Designing a minibinder for a DUF4188 protein

The target is a DUF4188 domain-containing protein from a Chloroflexota bacterium, and the sequence used may be just one domain of it.

Target sequence: MGEDAMTERVKGLVVADGANEFDGLVALVEAAWRWPGLRREMRAAQGYVSHRLWYSFPTTVGIFSWWEDEASAYRFAHLPAHLEFWEWATRPGHTRGGWLAFYAFAHGGPLWGNGVRKQVLDFGRFTHQPDGAPPKGTPAQRRSGARPS

The site combines a helical face, running from Leu25 to Arg43, with a neighbouring strand that includes Leu53 and Tyr55 and leads into Phe57. The starting minibinder, 94 residues long, meets it with a short strand, an acidic loop and two helices.

Starting binder: DDDDNEIFYFDDDDDDDDDDDDDDEEKREQKFFFKLIKFILEHIRKEVKKQNITKSERKSILKGFIKALKKMPPNFRNKDPLKSLLKKLYKILL

Here is the predicted structure of the unmutated complex.
């Protein structure tokens, strides 16, 4: 059995998980007006799959993002909008703290019932077909850039 | 403890507005900024009620938002969405 093929499949997918507790509402609103540019570059980046923001009172905002591989997440972290945000965020008085973690995606489990509505990230598109067939997405997955505006 | 605040998920990765004829990228960025701020403000309102935050504390939150909005870049400040946001802000916090 070819063990390297299975290892490469598991090694590919990455979840980037991060959050900031902003140092007050001024910094939170500043982060919010910086977000549209960052969102645009993230969604257009090669290897982007999906993301979801979350908020916790009073000034904590986090993001889960899913990438086809670690290199894709790394490239996004070095795009101009992300570097500008990082520079802004690390200036004194903008964040009280934050964290960033990367998780290697091991595999998706089965979907059942109405499981599509509960997914934080739409992992169903990476349920691999045997023998190198291209992956089939779930009906809920959308192809970025293929949809008419 | 007091820091076990609820987490609210925001579905920021949808394409439901792709039918707009608006090719103005500045307008699109304004849309997502105000969408995010309105989401945050609605959940601040819920937490203010849930945690019995005092009238004095609510006024402090309001002042913080007003201060932040006055610092926005000019391309966000002079539009009708800002006026609508300010009206909502006063209604929610006062």
């Amino acid at each position: 059995m070819g063990e390297d093929a299975m290892t490469e499949r598991v090694k590919g997918l990455v979840v980037a998980d991060g959050a900031n507790e902003f140092d007050g509402l001024v910094a939170l609103v500043e982060a919010a007006w910086r977000w549209p540019g960052l969102r645009r570059e993230m969604r257009a980046a090669q290897g982007y799959v999906s993301h979801r923001l979350w908020y916790s009172f009073p000034t904590t905002v986090g993001i889960f993002s899913w990438w086809e591989d670690e290199a894709s997440a790394y490239r996004f972290a070095h795009l101009p909008a992300h570097l500008e945000f990082w520079e802004w965020a690390t200036r004194p008085g903008h964040t009280r703290g934050g964290w960033l973690a990367f998780y290697a995606f091991a595999h998706g489990g089965p979907l059942w019932g109405n499981g599509v509505r509960k997914q934080v990230l739409d992992f169903g598109r990476f349920t691999h077909q045997p023998d190198g067939a291209p992956p089939k997405g779930t009906p809920a997955q959308r192809r970025s850039g293929a949809r008419p505006s | 403890d007091d820091d076990d605040n609820e987490i609210f998920y925001f579905d920021d990765d949808d394409d439901d507005d792709d039918d707009d004829d608006d090719d103005d990228e500045e307008k699109r960025e304004q849309k997502f900024f105000f969408k995010l701020i309105k989401f945050i403000l609605e959940h601040i309102r819920k937490e203010v009620k849930k945690q019995n935050i005092t009238k004095s504390e609510r006024k402090s939150i309001l002042k913080g938002f007003i201060k932040a909005l006055k610092k926005m870049p000019p391309n966000f400040r002079n539009k009708d969405p800002l006026k609508s946001l300010l009206k909502k802000l006063y209604k929610i916090l006062l």

All structures and binding effects here are inferred by computation, not observed. Every replacement is made in the binder and judged against the current lead, the best design so far, which changes only where stated.

Trial 1. Binder Phe10 pairs its backbone with target Leu53 and packs against it. Is changing phenylalanine 10 to arginine predicted to strengthen or weaken binding? Result: Predicted to weaken it greatly. The binder shifts and loses the Leu53 pairing. Arg10 hydrogen-bonds to the backbone of target Arg117 but lies near target Arg52, so charge repulsion probably compounds the lost hydrophobic packing.

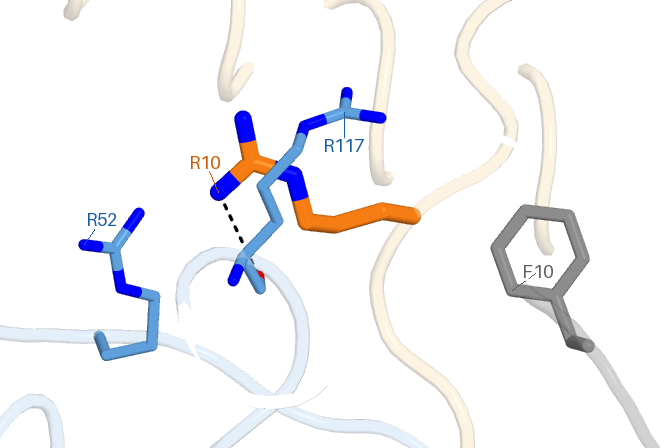
Phenylalanine 10 to arginine with target Arg52 and Arg117, the earlier binder superimposed; close-ups show old side chains gray, new ones orange and target residues blue. In every panel, a dashed line is a polar contact in that particular model; a bond that most other predictions lack is treated as absent in the text.

Trial 2. Binder Asp19 sits in a loop without lasting target contact. Does changing aspartate 19 to asparagine reduce predicted affinity? Result: No, it leaves it about as is. Asn19 finds no steady partner either, so this charge seems dispensable.

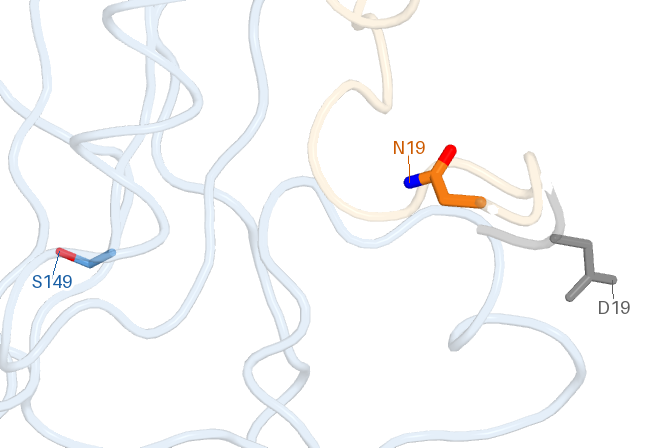
Aspartate 19 to asparagine, with target Ser149.

Trial 3. In the binder's first helix, Ile37 rests on target Val29 and Ala32; in its second, Gly64 grazes target Leu25 and Val26. Could changing isoleucine 37 to phenylalanine and glycine 64 to alanine cost some modelled grip? Result: Yes, the modelled grip loosens sharply. The binder moves, with Phe37 touching only Val29 and Ala64 meeting Leu25. The ring may be too bulky for its slot, though the replacements are not tested separately.

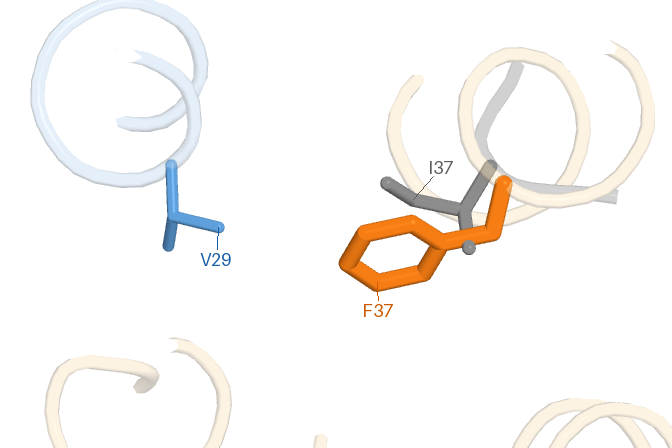
Isoleucine 37 to phenylalanine, with target Val29 and the earlier binder superimposed.

Trial 4. Binder Asp15 forms a salt bridge with target Arg43, and binder Lys67 leans on target Val26. Would changing aspartate 15 to lysine and lysine 67 to glutamate improve the current lead? Result: No, it is predicted to be a lateral change. Lys15 hardly reaches Arg43, while Glu67 still meets Val26. Neither original charge appears essential.

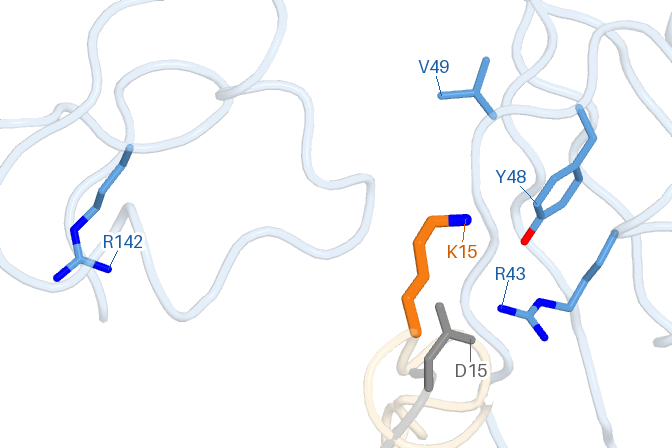
Aspartate 15 to lysine, with target Arg43, Tyr48, Val49 and Arg142.

Trial 5. Binder Ile7, just before the strand, contacts target Trp54, while Ile37 covers target Val29 and Ala32. Does changing isoleucine 7 to lysine and isoleucine 37 to histidine gain or lose predicted affinity? Result: It loses a great deal of predicted affinity. No reliable binding arrangement emerges, so contacts cannot explain the loss. A polar ring facing hydrophobic Val29 and Ala32 is one plausible cause.

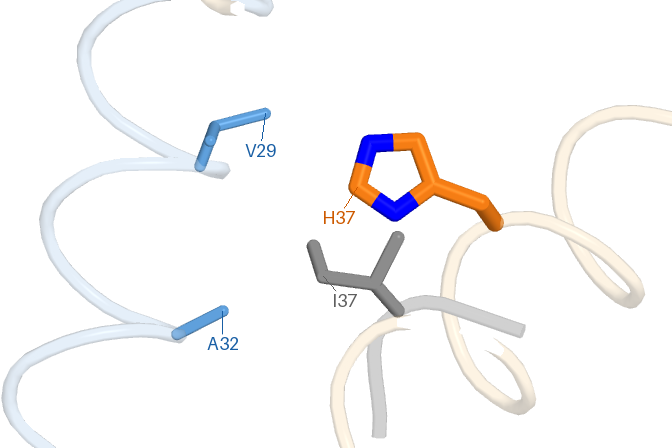
Isoleucine 37 to histidine, with target Val29 and Ala32.

Trial 6. Binder Leu36 nestles against target Ala32 and Trp35, and binder Ile61 against target Leu25. Is changing leucine 36 to alanine and isoleucine 61 to methionine predicted to strengthen or weaken binding? Result: Predicted to weaken it substantially. The binder repositions, Ala36 meets target Tyr55 instead, and Met61 has no stable contact. Losing either hydrophobic anchor could be responsible.

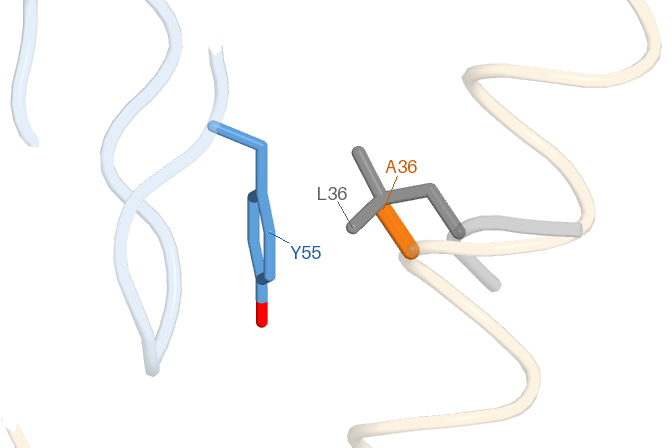
Leucine 36 to alanine, with target Tyr55 and the earlier binder superimposed.

Trial 7. Binder Gly64 only brushes target Leu25 and Val26. Does changing glycine 64 to glutamine reduce predicted affinity? Result: No, it raises it, and this variant becomes the current lead. Gln64 packs against Leu25 and hydrogen-bonds to its backbone. A side chain probably fills space that glycine leaves empty, and may steady the helix too. This also casts suspicion on Phe37 in trial 3.

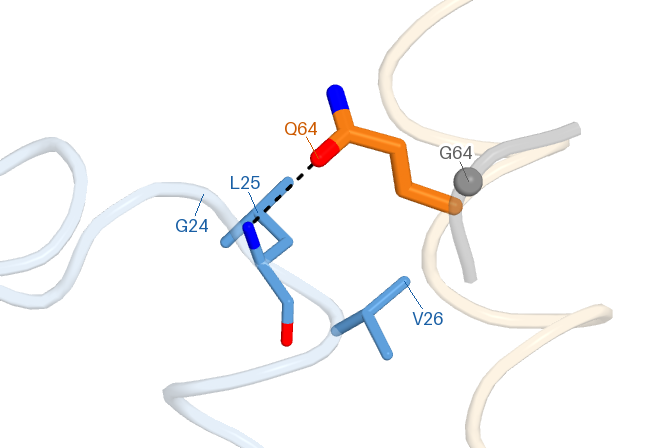
Glycine 64 to glutamine, with target Gly24, Leu25 and Val26.

Trial 8. Binder Ala68, a helical turn further on, touches target Val26 and Val29. Could changing alanine 68 to glycine cost some modelled grip? Result: No, the modelled grip stays much as before. Gly68 only skims those valines and target Trp33, suggesting that the methyl group contributes little.

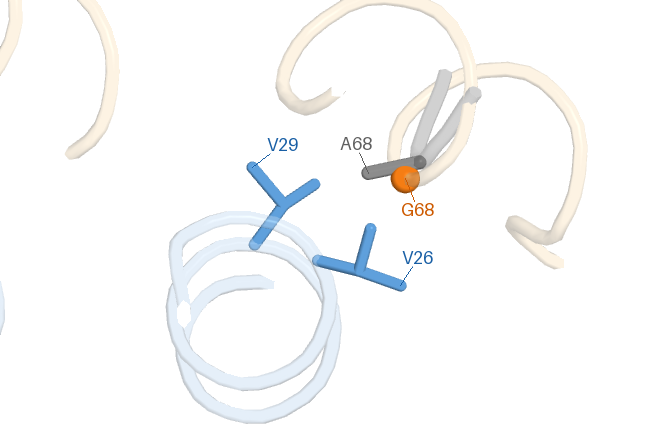
Alanine 68 to glycine, with target Val26 and Val29.

Trial 9. Binder Phe8 pairs backbones with target Tyr55, and binder Phe32 lies against target Pro36 and Arg39. Would changing phenylalanine 8 to tyrosine and phenylalanine 32 to valine improve the current lead? Result: Yes, a predicted improvement, and both carry forward. Each new residue keeps its predecessor's contacts. Binder Ile44 gains packing on Tyr55, and an unfavorable approach between binder Arg28 and Arg39 disappears. The fit may settle better, but neither replacement can be credited alone.

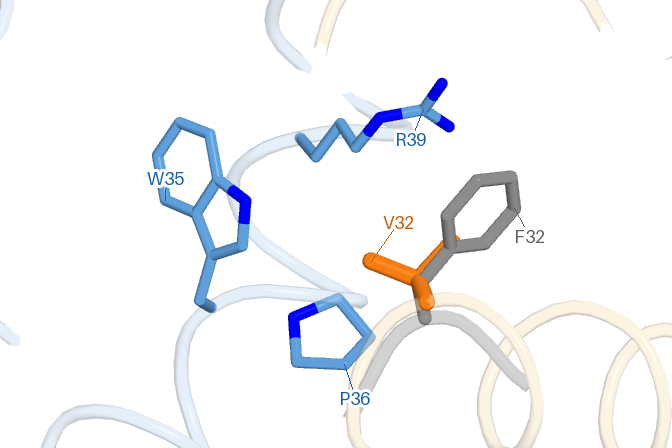
Phenylalanine 32 to valine, with target Trp35, Pro36 and Arg39.

Trial 10. Binder Ile7 touches target Trp54, and binder Phe76, in a loop after the second helix, touches target Trp33. Does changing isoleucine 7 to threonine and phenylalanine 76 to proline gain or lose predicted affinity? Result: It loses predicted affinity. Thr7 still reaches Trp54, but Pro76 leaves Trp33, and the binder's backbone hydrogen bonds to target Ser56 vanish. Lost aromatic packing is a likely contributor.

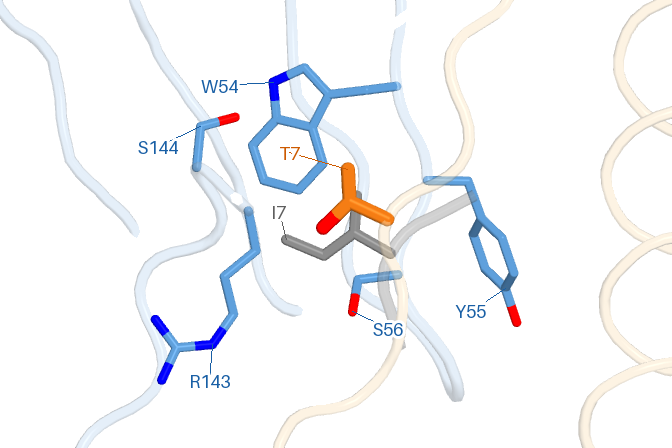
Isoleucine 7 to threonine, with target Trp54, Tyr55 and Ser56.

Trial 11. Binder Asn5 hydrogen-bonds to target Ser56 and Phe57. Binder Asp13 makes a salt bridge with target Arg43, hydrogen-bonds to Tyr48 and touches His51. Is changing asparagine 5 to proline and aspartate 13 to serine predicted to strengthen or weaken binding? Result: Neither; predicted binding stays about the same. Pro5 disengages, while Ser13 keeps His51 and bonds to Arg43 through its backbone. A new salt bridge from binder Asp15 to target Arg39 may compensate.

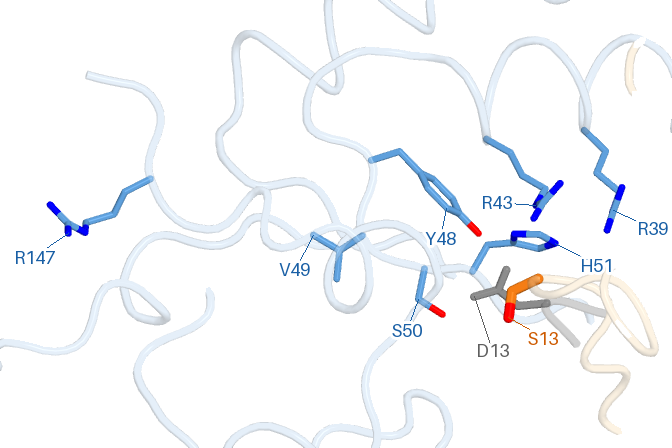
Aspartate 13 to serine, with target Arg43, Tyr48 and His51.

Trial 12. Binder Asp15 pairs with the charge of target Arg43, and binder Gln64 both packs against and hydrogen-bonds to target Leu25. Does changing aspartate 15 to asparagine and glutamine 64 to methionine reduce predicted affinity? Result: No, it leaves it essentially as is. Asn15 hydrogen-bonds to Arg43, and Met64 keeps only the packing. Covering Leu25 therefore seems to matter more than bonding to it.

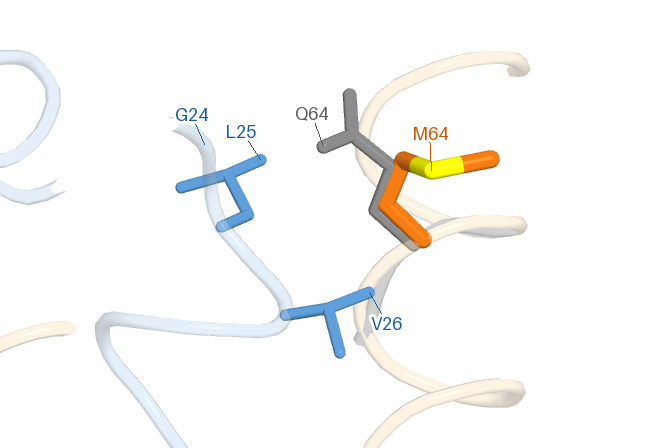
Glutamine 64 to methionine, with target Gly24, Leu25 and Val26.

Trial 13. Binder Asp14 hydrogen-bonds to target Arg39 through its backbone. Could changing aspartate 14 to asparagine cost some modelled grip? Result: No, the modelled grip holds about steady. Asn14 makes only glancing contact with Arg39, so that bond appears expendable.

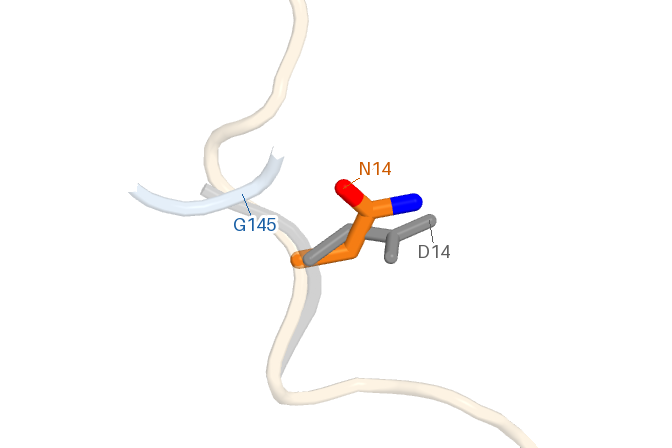
Aspartate 14 to asparagine, with target Gly145.

Trial 14. Binder Asp12 sits against target Trp35, His51 and Leu53, hydrogen-bonding to the first two and forming a salt bridge with Arg39. Binder Ile44 rests on target Tyr55 and Phe57. Would changing aspartate 12 to asparagine and isoleucine 44 to glutamate improve the current lead? Result: No, a predicted setback. Asn12 has no lasting contacts, and neighbouring Asp13 loses its partners too. Glu44 hydrogen-bonds to Tyr55 and still touches Phe57. The loop's release suggests Asp12 anchors it, though placing a charge beside aromatic rings may also hurt.

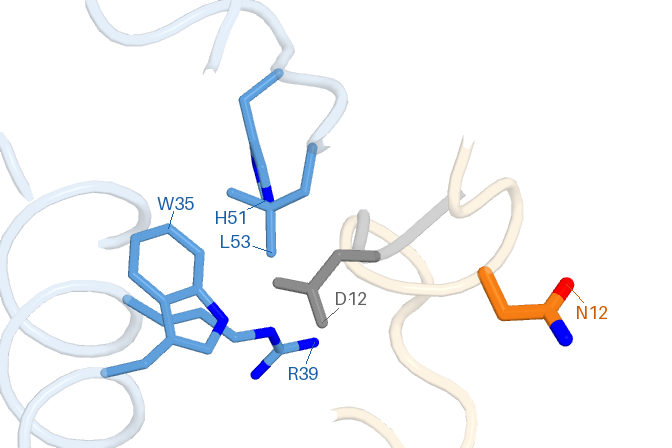
Aspartate 12 to asparagine, with target Trp35, Arg39, His51 and Leu53.

Trial 15. Binder Phe10 pairs with target Leu53, and binder Phe33 lies on target Ala32 and Trp33. Does changing phenylalanine 10 to proline and phenylalanine 33 to arginine gain or lose predicted affinity? Result: It loses predicted affinity heavily. Pro10 disengages and the strand slips by one residue, so binder Ile7 and Tyr9 now pair with target Tyr55 and Leu53. Proline's missing backbone hydrogen probably explains the slip. Arg33 bonds to the Trp33 backbone and packs on Trp33 and Pro36; its share of the loss is unknown.

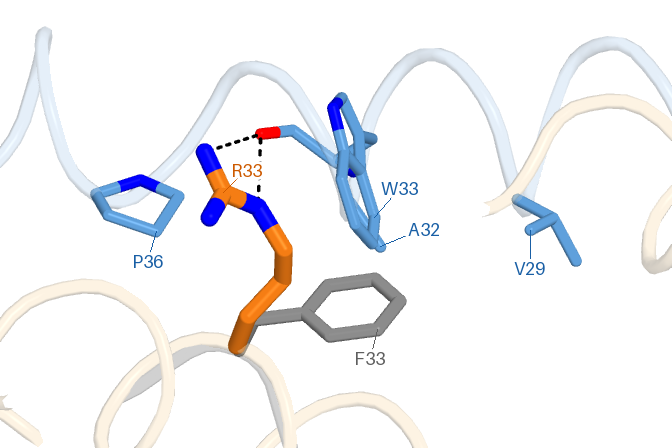
Phenylalanine 33 to arginine, with target Val29, Ala32, Trp33 and Pro36.

Trial 16. Binder Val32 contacts target Pro36 and Arg39, and binder Met72 contacts target Trp33. Is changing valine 32 to phenylalanine and methionine 72 to leucine predicted to strengthen or weaken binding? Result: Neither; predicted binding hardly moves. Both keep the same partners, so these positions seem to accept different hydrophobic shapes. Restoring Phe32 without evident cost hints that Tyr8 matters in trial 9, although Leu72 clouds the comparison.

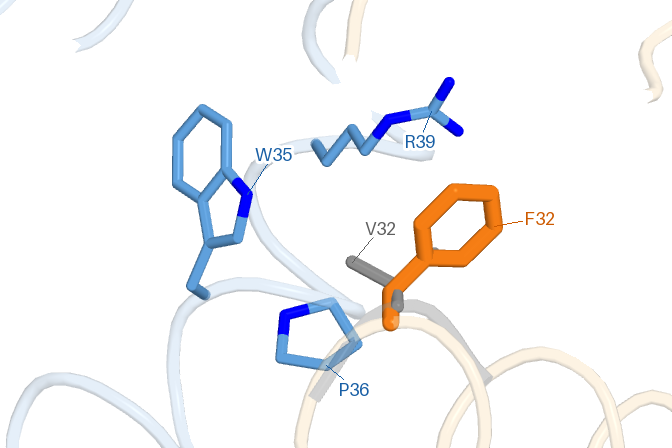
Valine 32 to phenylalanine, with target Trp35, Pro36 and Arg39.

Trial 17. Binder Ile7 leans on target Trp54, while binder Gln64 packs against target Leu25 and bonds to its backbone. Does changing isoleucine 7 to lysine and glutamine 64 to serine reduce predicted affinity? Result: No, it stays roughly level. Lys7 still packs on Trp54, and even small Ser64 reaches Leu25. Tolerance of Lys7 here points to His37 as the likelier problem in trial 5.

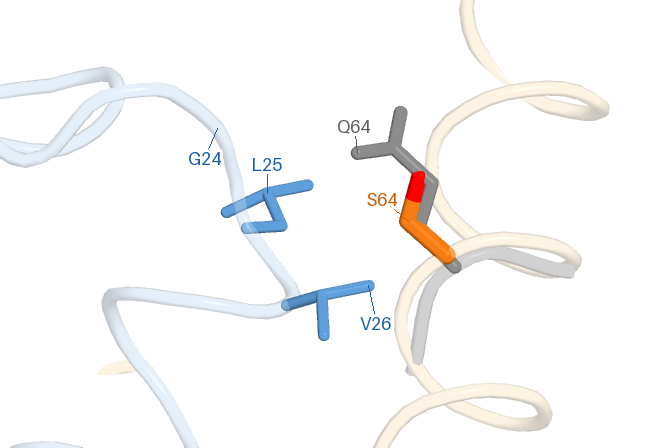
Glutamine 64 to serine, with target Gly24, Leu25 and Val26.

Trial 18. Binder Asp4 has no regular target partner, and binder Ile61 touches target Leu25. Could changing aspartate 4 to glutamate and isoleucine 61 to tyrosine cost some modelled grip? Result: No, the modelled grip tightens, and both are kept. Tyr61 spans target Leu25 and Phe57, and binder Gln64 now also reaches target Val26. With Glu4 still unengaged, the bridging ring is the likelier cause, though it is not tested alone.

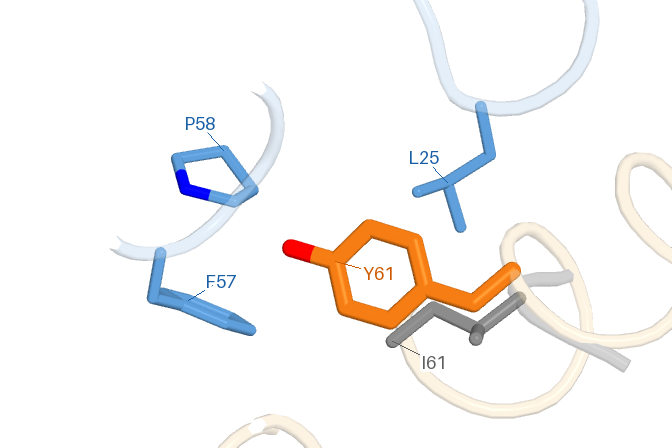
Isoleucine 61 to tyrosine, with target Leu25, Phe57 and Pro58.

The design from trial 18 is the best overall. It carries Glu4, Tyr8, Val32, Tyr61 and Gln64, has a confidently modelled interface, and is predicted to bind far better than the starting design.

Final binder: DDDENEIYYFDDDDDDDDDDDDDDEEKREQKVFFKLIKFILEHIRKEVKKQNITKSERKSYLKQFIKALKKMPPNFRNKDPLKSLLKKLYKILL

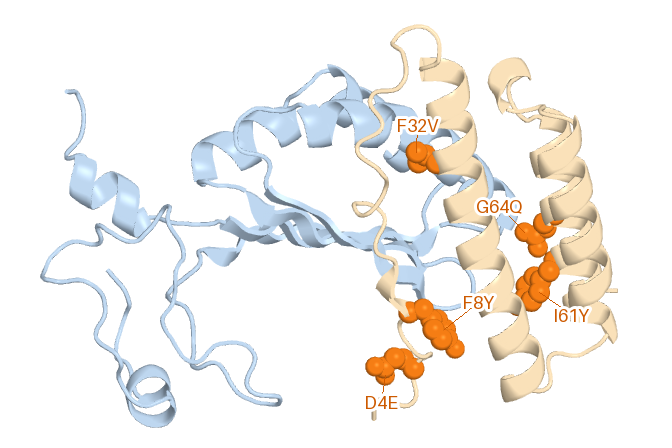
The whole final complex, with the target pale blue, the binder pale orange and side chains that differ from the start as orange spheres.

For this target, the predictions favor a strand that pairs binder positions 8 and 10 with target Tyr55 and Leu53. Keep phenylalanine at 10, avoiding arginine and probably proline. They also favor aspartate at binder position 12, among target Trp35, Arg39 and His51, while the charges at binder positions 13, 14, 15 and 19 look negotiable.

Against the target's helical face, the predictions favor hydrophobic cover: binder Leu36 on Ala32 and Trp35, Ile37 on Val29 and Ala32, and Phe76 on Trp33. Beside target Leu25, they favor tyrosine at binder position 61, reaching across to Phe57, and a side chain at 64, where glutamine, methionine and serine fare similarly. Be wary of rings at binder position 37, shrinking 36, proline at 76 or a charge at 44, remembering that each of these warnings comes from paired replacements.